The target is an acyl carrier protein from Prosthecobacter, a small helical protein of the family that carries growing acyl chains during fatty acid synthesis.

Target sequence: MSDTLNSVVAIIREAVPGAEINPEADGDRSFKELGIDSLDKMSLLLGIQEKWNLEFTEQEIAELNSINDICRKVG

The binder is a nanobody, and both chains are numbered sequentially from the first residue shown, so antibody numbering schemes don't apply.

Starting design: EVKLVESGGGLVQPGGSLRLSCAASGSLLLFQAIGWYRQTPGKQRDLVADISHLGRLTYGDSVKGRFTISRDNTKNTVYLQMNSLKPEDTAVYYCYGRGLLRQEYWGQGTQVTVSS

Here is the predicted structure of the unmutated complex.
């Protein structure tokens, strides 16, 4: 049903193989709360940029802090 | 902050092969794209090959079928296998990377000379 959510979560799991993510419960939790550090965030955002053919600004990167933030940006 | 160091250049006869390596000082997963450009004197640097973050490969038209780019994320190294080399491939080959904010990283270059 939510192809966007599935695609975002797949990219995050690829970038952070040890991440424990429940898509239904964790959508608004910050990456920090999920144990995703700043380097992991950079890597997952690179995947998001390529998948959706986007170029994030520095301000947008600072504001993309949860799975749902990304879903709203690419959706 | 990220440094790219090329190796493997040299002199080779036409029809020969060389393998270039580019060692990155950080994770290859932090590049939007990483690969190789080349430059002959008086000309612009031209794309030879690159690999995107998700693994898409791009080759310059003049090297398709002869050159192969690959990466080893565990060694933070990108390779360029160059086969069927021609005198026209003579150039300085630069490792090149582009980061999340489109910042550019260049190696110092390695000379490849294809000559009888």
């Amino acid at each position: 049903m939510s192809d966007t959510l599935n695609s975002v979560v797949a990219i995050i799991r690829e970038a952070v193989p040890g991440a424990e993510i429940n898509p239904e419960a964790d959508g608004d939790r910050s990456f920090k709360e999920l144990g995703i550090d700043s380097l992991d965030k950079m890597s997952l955002l690179l995947g998001i940029q390529e998948k959706w053919n986007l170029e994030f600004t520095e301000q947008e990167i600072a504001e993309l802090n949860s799975i749902n933030d990304i879903c709203r940006k690419v959706g | 902050e990220v440094k790219l160091v090329e190796s493997g250049g040299g002199l080779v006869q036409p029809g020969g092969s060389l393998r270039l390596s580019c060692a990155a000082s950080g994770s290859l997963l932090l590049f939007q794209a990483i690969g190789w450009y080349r430059q002959t004197p008086g000309k612009q640097r031209d794309l030879v090959a690159d690999i995107s973050h998700l693994g898409r490969l791009t080759y310059g038209d003049s090297v398709k079928g002869r050159f192969t780019i690959s990466r080893d994320n565990t060694k933070n190294t990108v390779y360029l296998q160059m086969n069927s080399l021609k005198p026209e491939d003579t150039a300085v080959y630069y490792c090149y990377g582009r980061g999340l904010l489109r910042q550019e990283y260049w190696g110092q270059g390695t000379q490849v000379t294809v000559s009888s």

The site is mostly helical and has two characters. Target residues Leu39, Met42, Leu45, Leu46 and Ile61 offer greasy surface, while Glu14, Glu50, Glu55 and Glu58 make the surroundings acidic. Glu55, Phe56 and Thr57 sit in a loop at one side.

In the starting design, the binder's CDR2 works around Glu50: Ser52 hydrogen-bonds to it, Arg56 forms a salt bridge with it, and His53 and Leu54 reach it through their backbones. The His53 side chain also hydrogen-bonds to the backbone of Ser43. In CDR3, Leu100 and Leu101 cover the greasy patch, and Arg102 sits against Glu55 and hydrogen-bonds to the backbone of Phe56.

The binding effects below are plausible, but they and the structures are computed, not measured.

## Design 1: S52D

This CDR2 edit swaps a small neutral side chain for an acidic one, and it is predicted to weaken binding by a large margin. Ser52 hydrogen-bonds to the target's Glu50 in the reference, here the starting design. With Asp52 the model gives no reliable placement, so there are no new contacts to compare. A likely reason is charge: Asp and Glu are both negative and should repel. The reference stays as it is.

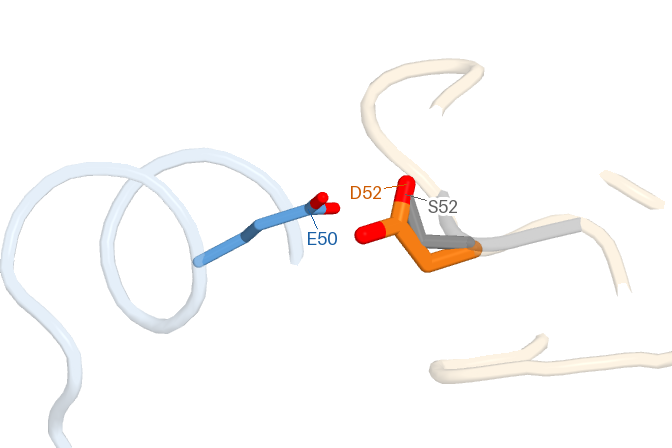
S52D laid onto the earlier design's pose, with the old side chain in gray, the new one in orange and the target's Glu50 in blue. These views use one predicted model apiece and draw its polar contacts as dashes; only those that persist from model to model count as bonds in the text.

## Design 2: L30M

This edit exchanges one greasy CDR1 side chain for another, and predicted affinity stays about the same. Leu30 only skirts Leu39, Met42, Ser43 and Leu46 on the target, whereas Met30 settles against Leu39 and Met42. The extra contact brings no predicted benefit, perhaps because the two side chains are so alike in character. Leu30 stays in the reference.

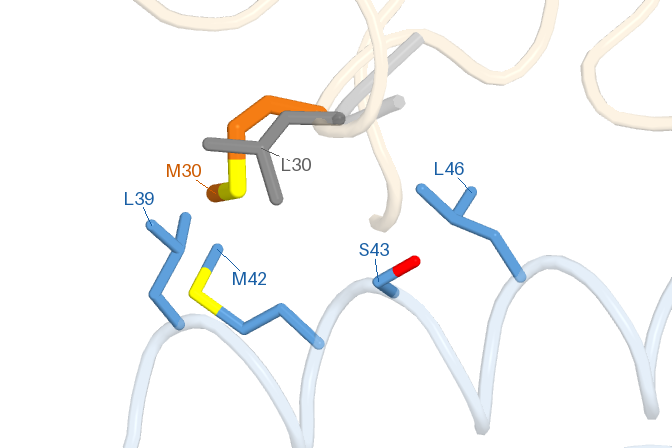
L30M beside the target's Leu39, Met42, Ser43 and Leu46.

## Design 3: L30I/A33K

Two CDR1 edits come together here, and the pair is predicted to strengthen binding. Ile30 rests on Met42, where Leu30 made only marginal contact. Position 33 has no steady target contact either as Ala or as Lys. Elsewhere, the binder's Ser27 now touches Leu39, and Arg98 forms a salt bridge with Glu55. A positive Lys33 may suit such an acidic target, but the contacts don't show it, and the two edits can't be separated. Both carry forward into the new reference.

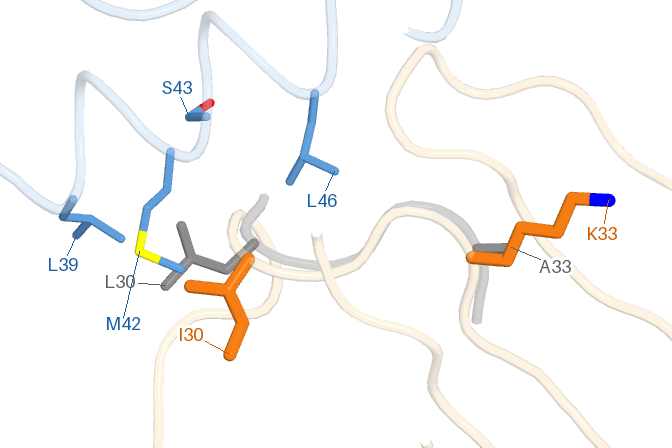
L30I and A33K near the target's Leu39, Met42, Ser43 and Leu46.

## Design 4: L54F

This single CDR2 edit puts an aromatic ring in place of Leu, and it is expected to hurt binding badly. The contacts don't explain why. Phe54 keeps Leu54's packing against Gly47 and Glu50 and its backbone hydrogen bond to Glu50, and it even adds contact with Lys51. All that can be said is that the larger ring is unfavorable in this particular reference, which has His53 next door. Leu54 stays.

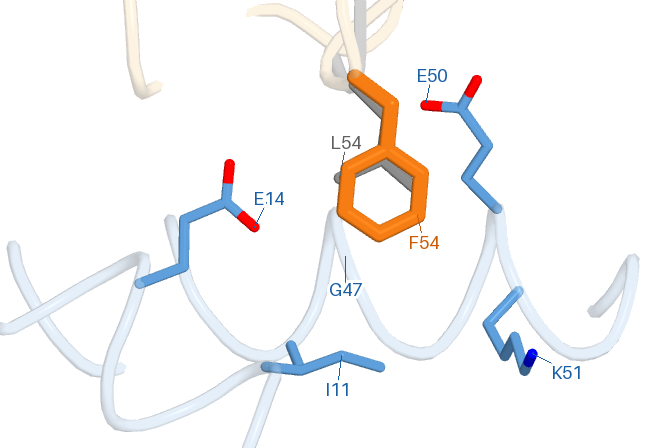
L54F with the target's Ile11, Glu14, Gly47, Glu50 and Lys51.

## Design 5: S27A/I30Y

Both edits are in CDR1, and together they give a plain predicted loss. Ser27 rests on Leu39 in the reference, and Ala27 has no steady contact. Ile30 sits on Met42, while Tyr30 moves to Leu39 and Ser43. So one contact disappears and another is traded, possibly leaving Met42 less well covered. Which edit does the harm is unresolved, and neither is kept.

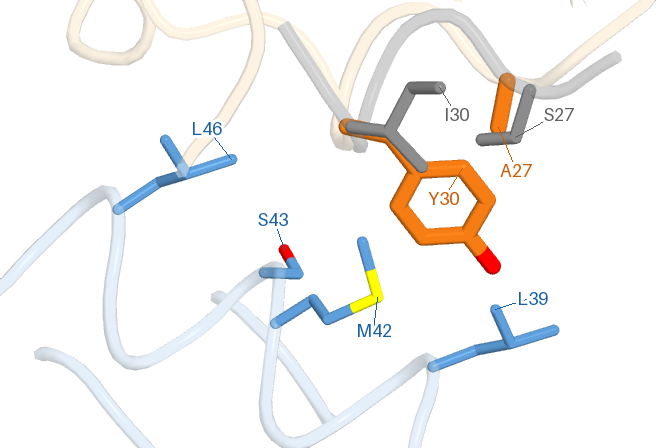
I30Y and S27A near the target's Leu39, Met42, Ser43 and Leu46.

## Design 6: Q32Y/H53Y/L101M

These three edits touch all three CDRs, and the combination is predicted to be severely damaging. In the reference, Gln32 lies on Leu46, and Leu101 covers Glu58 and Ile61. His53 hydrogen-bonds to Ser43, through both its side chain and its backbone, and packs against Ser43 and Leu46. The model finds no dependable pose for the triple edit, so no replacement contacts can be read and no single edit can be blamed. The reference is unchanged.

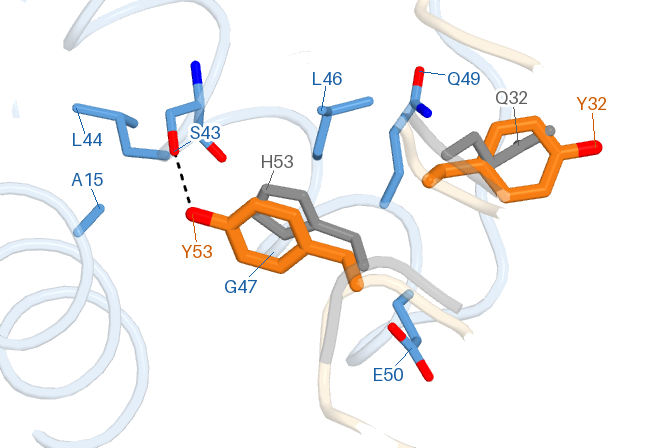
H53Y and Q32Y with the target's Ala15, Ser43, Leu44, Leu46, Gly47, Gln49 and Glu50.

## Design 7: F31L/Q32E/L101H

Two CDR1 edits and one in CDR3 combine here, with a large predicted loss. Position 31 is only marginally near Leu46 before and after. Gln32 rests on Leu46, but Glu32 hardly reaches it. His101 keeps Leu101's contacts with Glu58 and Ile61 and adds Thr57. Arg102 gains a salt bridge with Glu55 but gives up its hydrogen bond to Phe56's backbone, and Leu100 loses Leu45. Adding a negative Glu32 to an acidic site may contribute, though the edits aren't separated. None is carried forward.

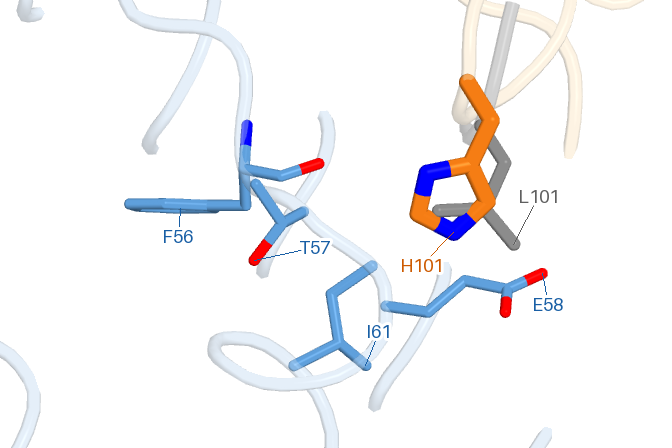
L101H beside the target's Phe56, Thr57, Glu58 and Ile61.

## Design 8: H53D/L54Y/L101M

This set changes two neighbors in CDR2 and one residue in CDR3, and predicted affinity falls sharply. The reference residues hold Ser43, Leu46, Gly47 and Glu50 from CDR2, and Glu58 and Ile61 from CDR3. With the edits, no trustworthy pose emerges. Asp53 would put a negative charge close to Glu50, a plausible problem, but Tyr54 and Met101 arrive at the same time. The reference stands.

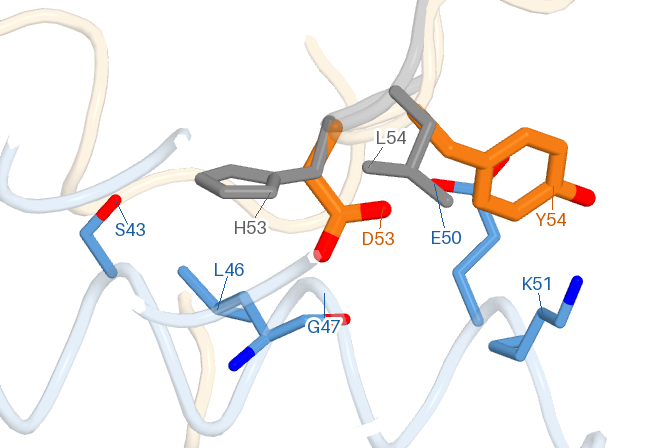
H53D and L54Y laid onto the earlier design's pose, with the target's Ser43, Leu46, Gly47, Glu50 and Lys51.

## Design 9: L100F/L101V/R102Q

Three consecutive CDR3 residues change, and the set is predicted to weaken binding. Phe100 keeps all of Leu100's greasy contacts and adds Gln49. Val101 holds Glu58 but loses Ile61, perhaps because it is smaller than Leu. Gln102 only grazes Glu55 and lacks Arg102's hydrogen bond to the backbone of Phe56. Gln32 gains hydrogen bonds to Gln49 and to Leu46's backbone, yet the overall result is still a loss. The edits are dropped.

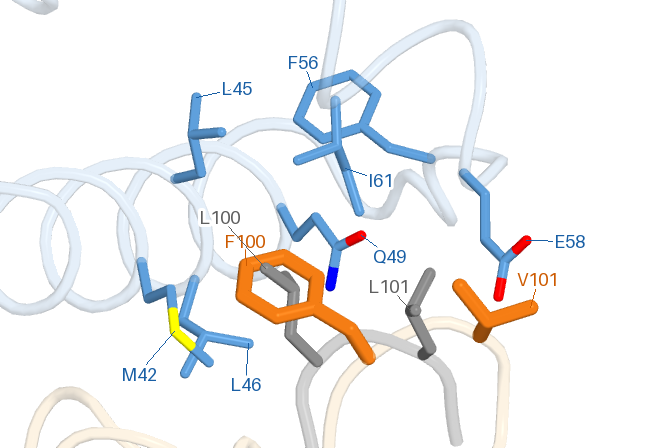
L100F and L101V with the target's Met42, Leu45, Leu46, Gln49, Phe56, Glu58 and Ile61.

## Design 10: I30L/H53Y/L54F

One CDR1 edit, which restores the original Leu30, joins two CDR2 edits, and the combination is predicted to be advantageous. Leu30 sits on Leu39 instead of Met42. Tyr53 keeps every hydrogen bond His53 makes and adds packing on Gly47. Phe54 keeps Leu54's contacts and reaches Ile11 and Lys51 as well. Leu29 gains a backbone hydrogen bond to Ser43, while some contacts made by Ser27, Leu100 and Arg102 disappear.

The broader aromatic coverage may help, but credit belongs to the set: L54F alone, beside His53, gives a large predicted loss. All three edits enter the new reference.

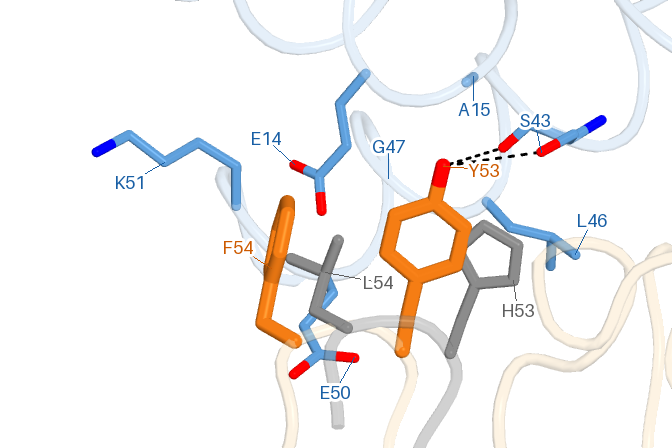
H53Y and L54F with the target's Glu14, Ala15, Ser43, Leu46, Gly47, Glu50 and Lys51.

## Design 11: L30W/R102L

A CDR1 edit and a CDR3 edit come together, and the pair is expected to hurt binding. Trp30 touches Leu39 just as Leu30 does. Leu102, like Arg102 in this reference, is only marginally near Glu55. Leu100 even regains Leu45. The listed contacts therefore don't account for the drop, and neither edit can be singled out. Leu30 and Arg102 remain.

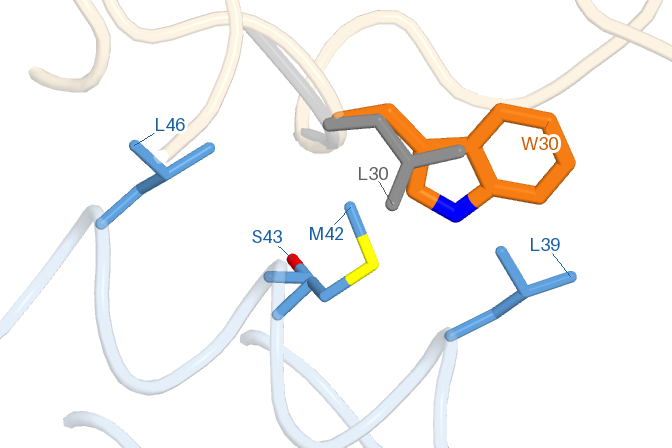
L30W near the target's Leu39, Met42, Ser43 and Leu46.

## Design 12: L100D/L101Y

Both edits strike the greasy tip of CDR3, and a large predicted loss follows. Leu100 covers Met42, Leu46 and Ile61, while Leu101 covers Thr57, Glu58 and Ile61. The edited version has no reliable pose. A charged Asp100 is a poor match for a hydrophobic patch, which is a likely part of the trouble, although the effect of Tyr101 isn't isolated. The reference keeps both leucines.

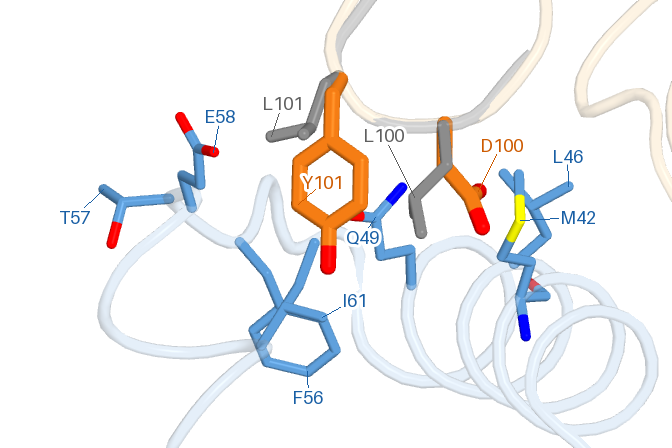
L101Y and L100D laid onto the earlier design's pose, with the target's Met42, Leu46, Gln49, Phe56, Thr57, Glu58 and Ile61.

## Design 13: Y53F

This lone CDR2 edit removes just a hydroxyl group, and it is predicted to weaken binding. Phe53 keeps the packing on Ser43, Leu46 and Gly47 and the backbone hydrogen bond to Glu50. What goes are the side chain's hydrogen bonds to Ser43, which Phe cannot make. That is the likeliest reason, despite small contact shifts in CDR3. Tyr53 stays in the reference.

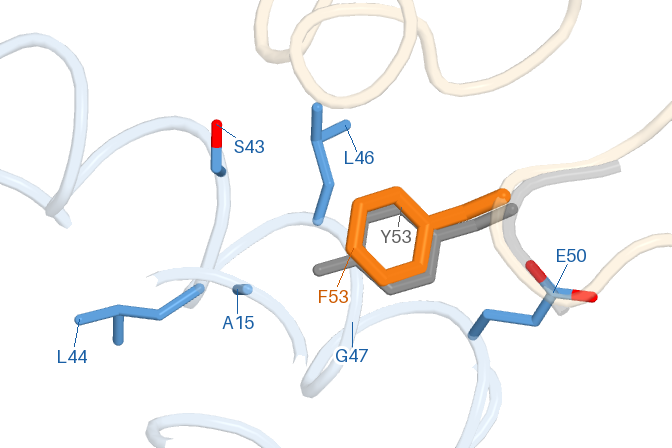
Y53F with the target's Ala15, Ser43, Leu44, Leu46, Gly47 and Glu50.

## Design 14: L29K/F31S/S52K

Two CDR1 edits and one CDR2 edit are combined, and they are predicted to be highly damaging. Lys29 loses Leu29's backbone hydrogen bond to Ser43. Lys52 loses Ser52's hydrogen bond to Glu50 and merely skims that residue, despite its opposite charge. Position 31 has little contact in either form. Losing two polar contacts probably matters, but the separate shares are unknown. The reference is unchanged.

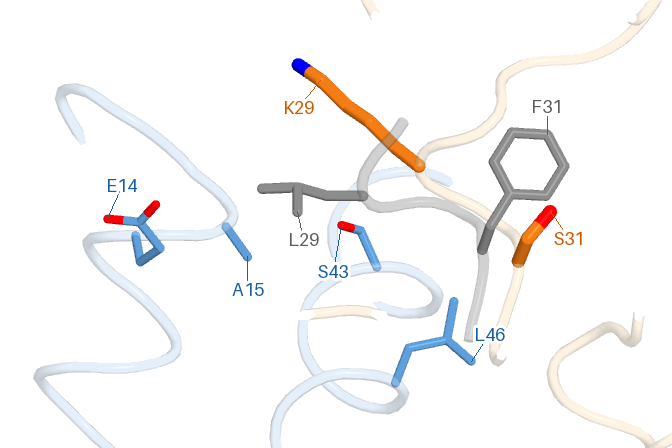
L29K and F31S with the target's Glu14, Ala15, Ser43 and Leu46.

## Design 15: R102N

This single CDR3 edit replaces a long charged side chain with a short polar one, and it is predicted to strengthen binding. Arg102 only brushes Glu55 in the reference, whereas Asn102 hydrogen-bonds to it. The gain is probably tied to that defined polar contact, since the edit gives up a positive charge. Asn102 joins the new reference.

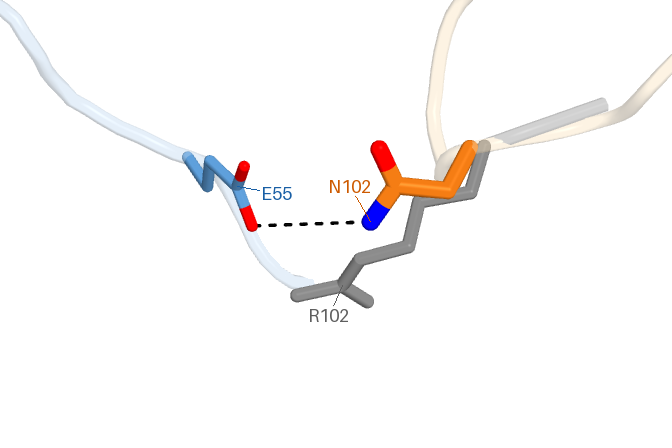
R102N beside the target's Glu55.

## Design 16: R98K/G99L/N102V

All three edits fall in CDR3, and predicted affinity drops heavily. Arg98 and Gly99 have only slight contact with Glu55 and Leu46, while Asn102 hydrogen-bonds to Glu55. The edited loop has no dependable pose. Val102 cannot make a side-chain hydrogen bond to Glu55, which may contribute, but the other two edits are not ruled out. None is kept.

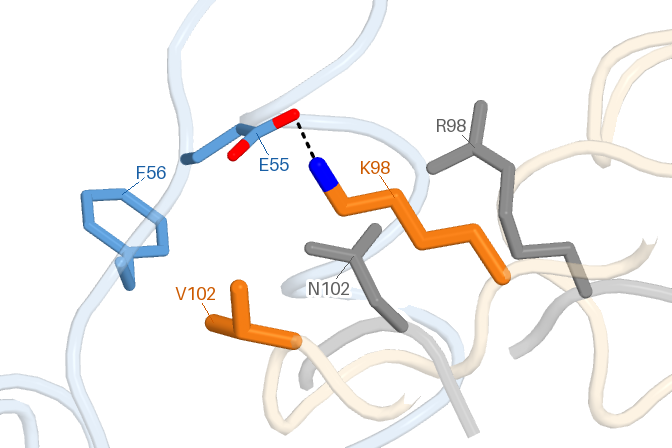
N102V and R98K with the target's Glu55 and Phe56.

## The best design

The best design overall is the reference set by R102N. It differs from the start by A33K/H53Y/L54F/R102N, with position 30 back to Leu, and it carries a large predicted gain over the start.

Final design: EVKLVESGGGLVQPGGSLRLSCAASGSLLLFQKIGWYRQTPGKQRDLVADISYFGRLTYGDSVKGRFTISRDNTKNTVYLQMNSLKPEDTAVYYCYGRGLLNQEYWGQGTQVTVSS

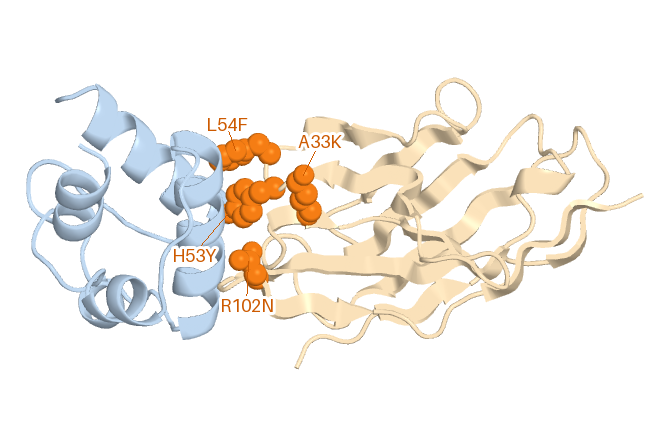
The whole final complex, with the target in pale blue, the binder in pale orange and the side chains that differ from the start as orange spheres.

## What this target wants from a binder

The predictions favor a CDR2 that handles Ser43 and Glu50 with care. At position 53, they favor Tyr, which combines an aromatic ring with a hydroxyl; the Phe comparison isolates the hydroxyl's value. Position 52 favors a small, neutral, polar Ser. Asp loses on its own, and Lys loses in company. Phe54 appears in the best design but depends on context, so it is best considered together with Tyr53. Arg56 keeps a salt bridge with Glu50 and is never varied.

In CDR3, positions 100 and 101 carry the greasy contact with Met42, Leu46 and Ile61, and Leu at both is the safest predicted choice. Every alternative tried there loses, though always alongside other edits. Position 102 favors Asn, which hydrogen-bonds to Glu55; Gln, Leu and Val there all appear in losing combinations.

In CDR1, Gln32 hydrogen-bonds to Leu46's backbone, Gln49 and Glu50 in the final model, and both replacements tried belong to losing sets. Position 30 accepts Leu or Met about equally, while Tyr and Trp appear only in losing pairs. Lys33 came in with a winning pair, but its own contribution remains unproven.

The main things to avoid are new negative charges near Glu50, charge in the greasy patch, and the assumption that more contacts mean better predicted binding: L54F on its own shows otherwise.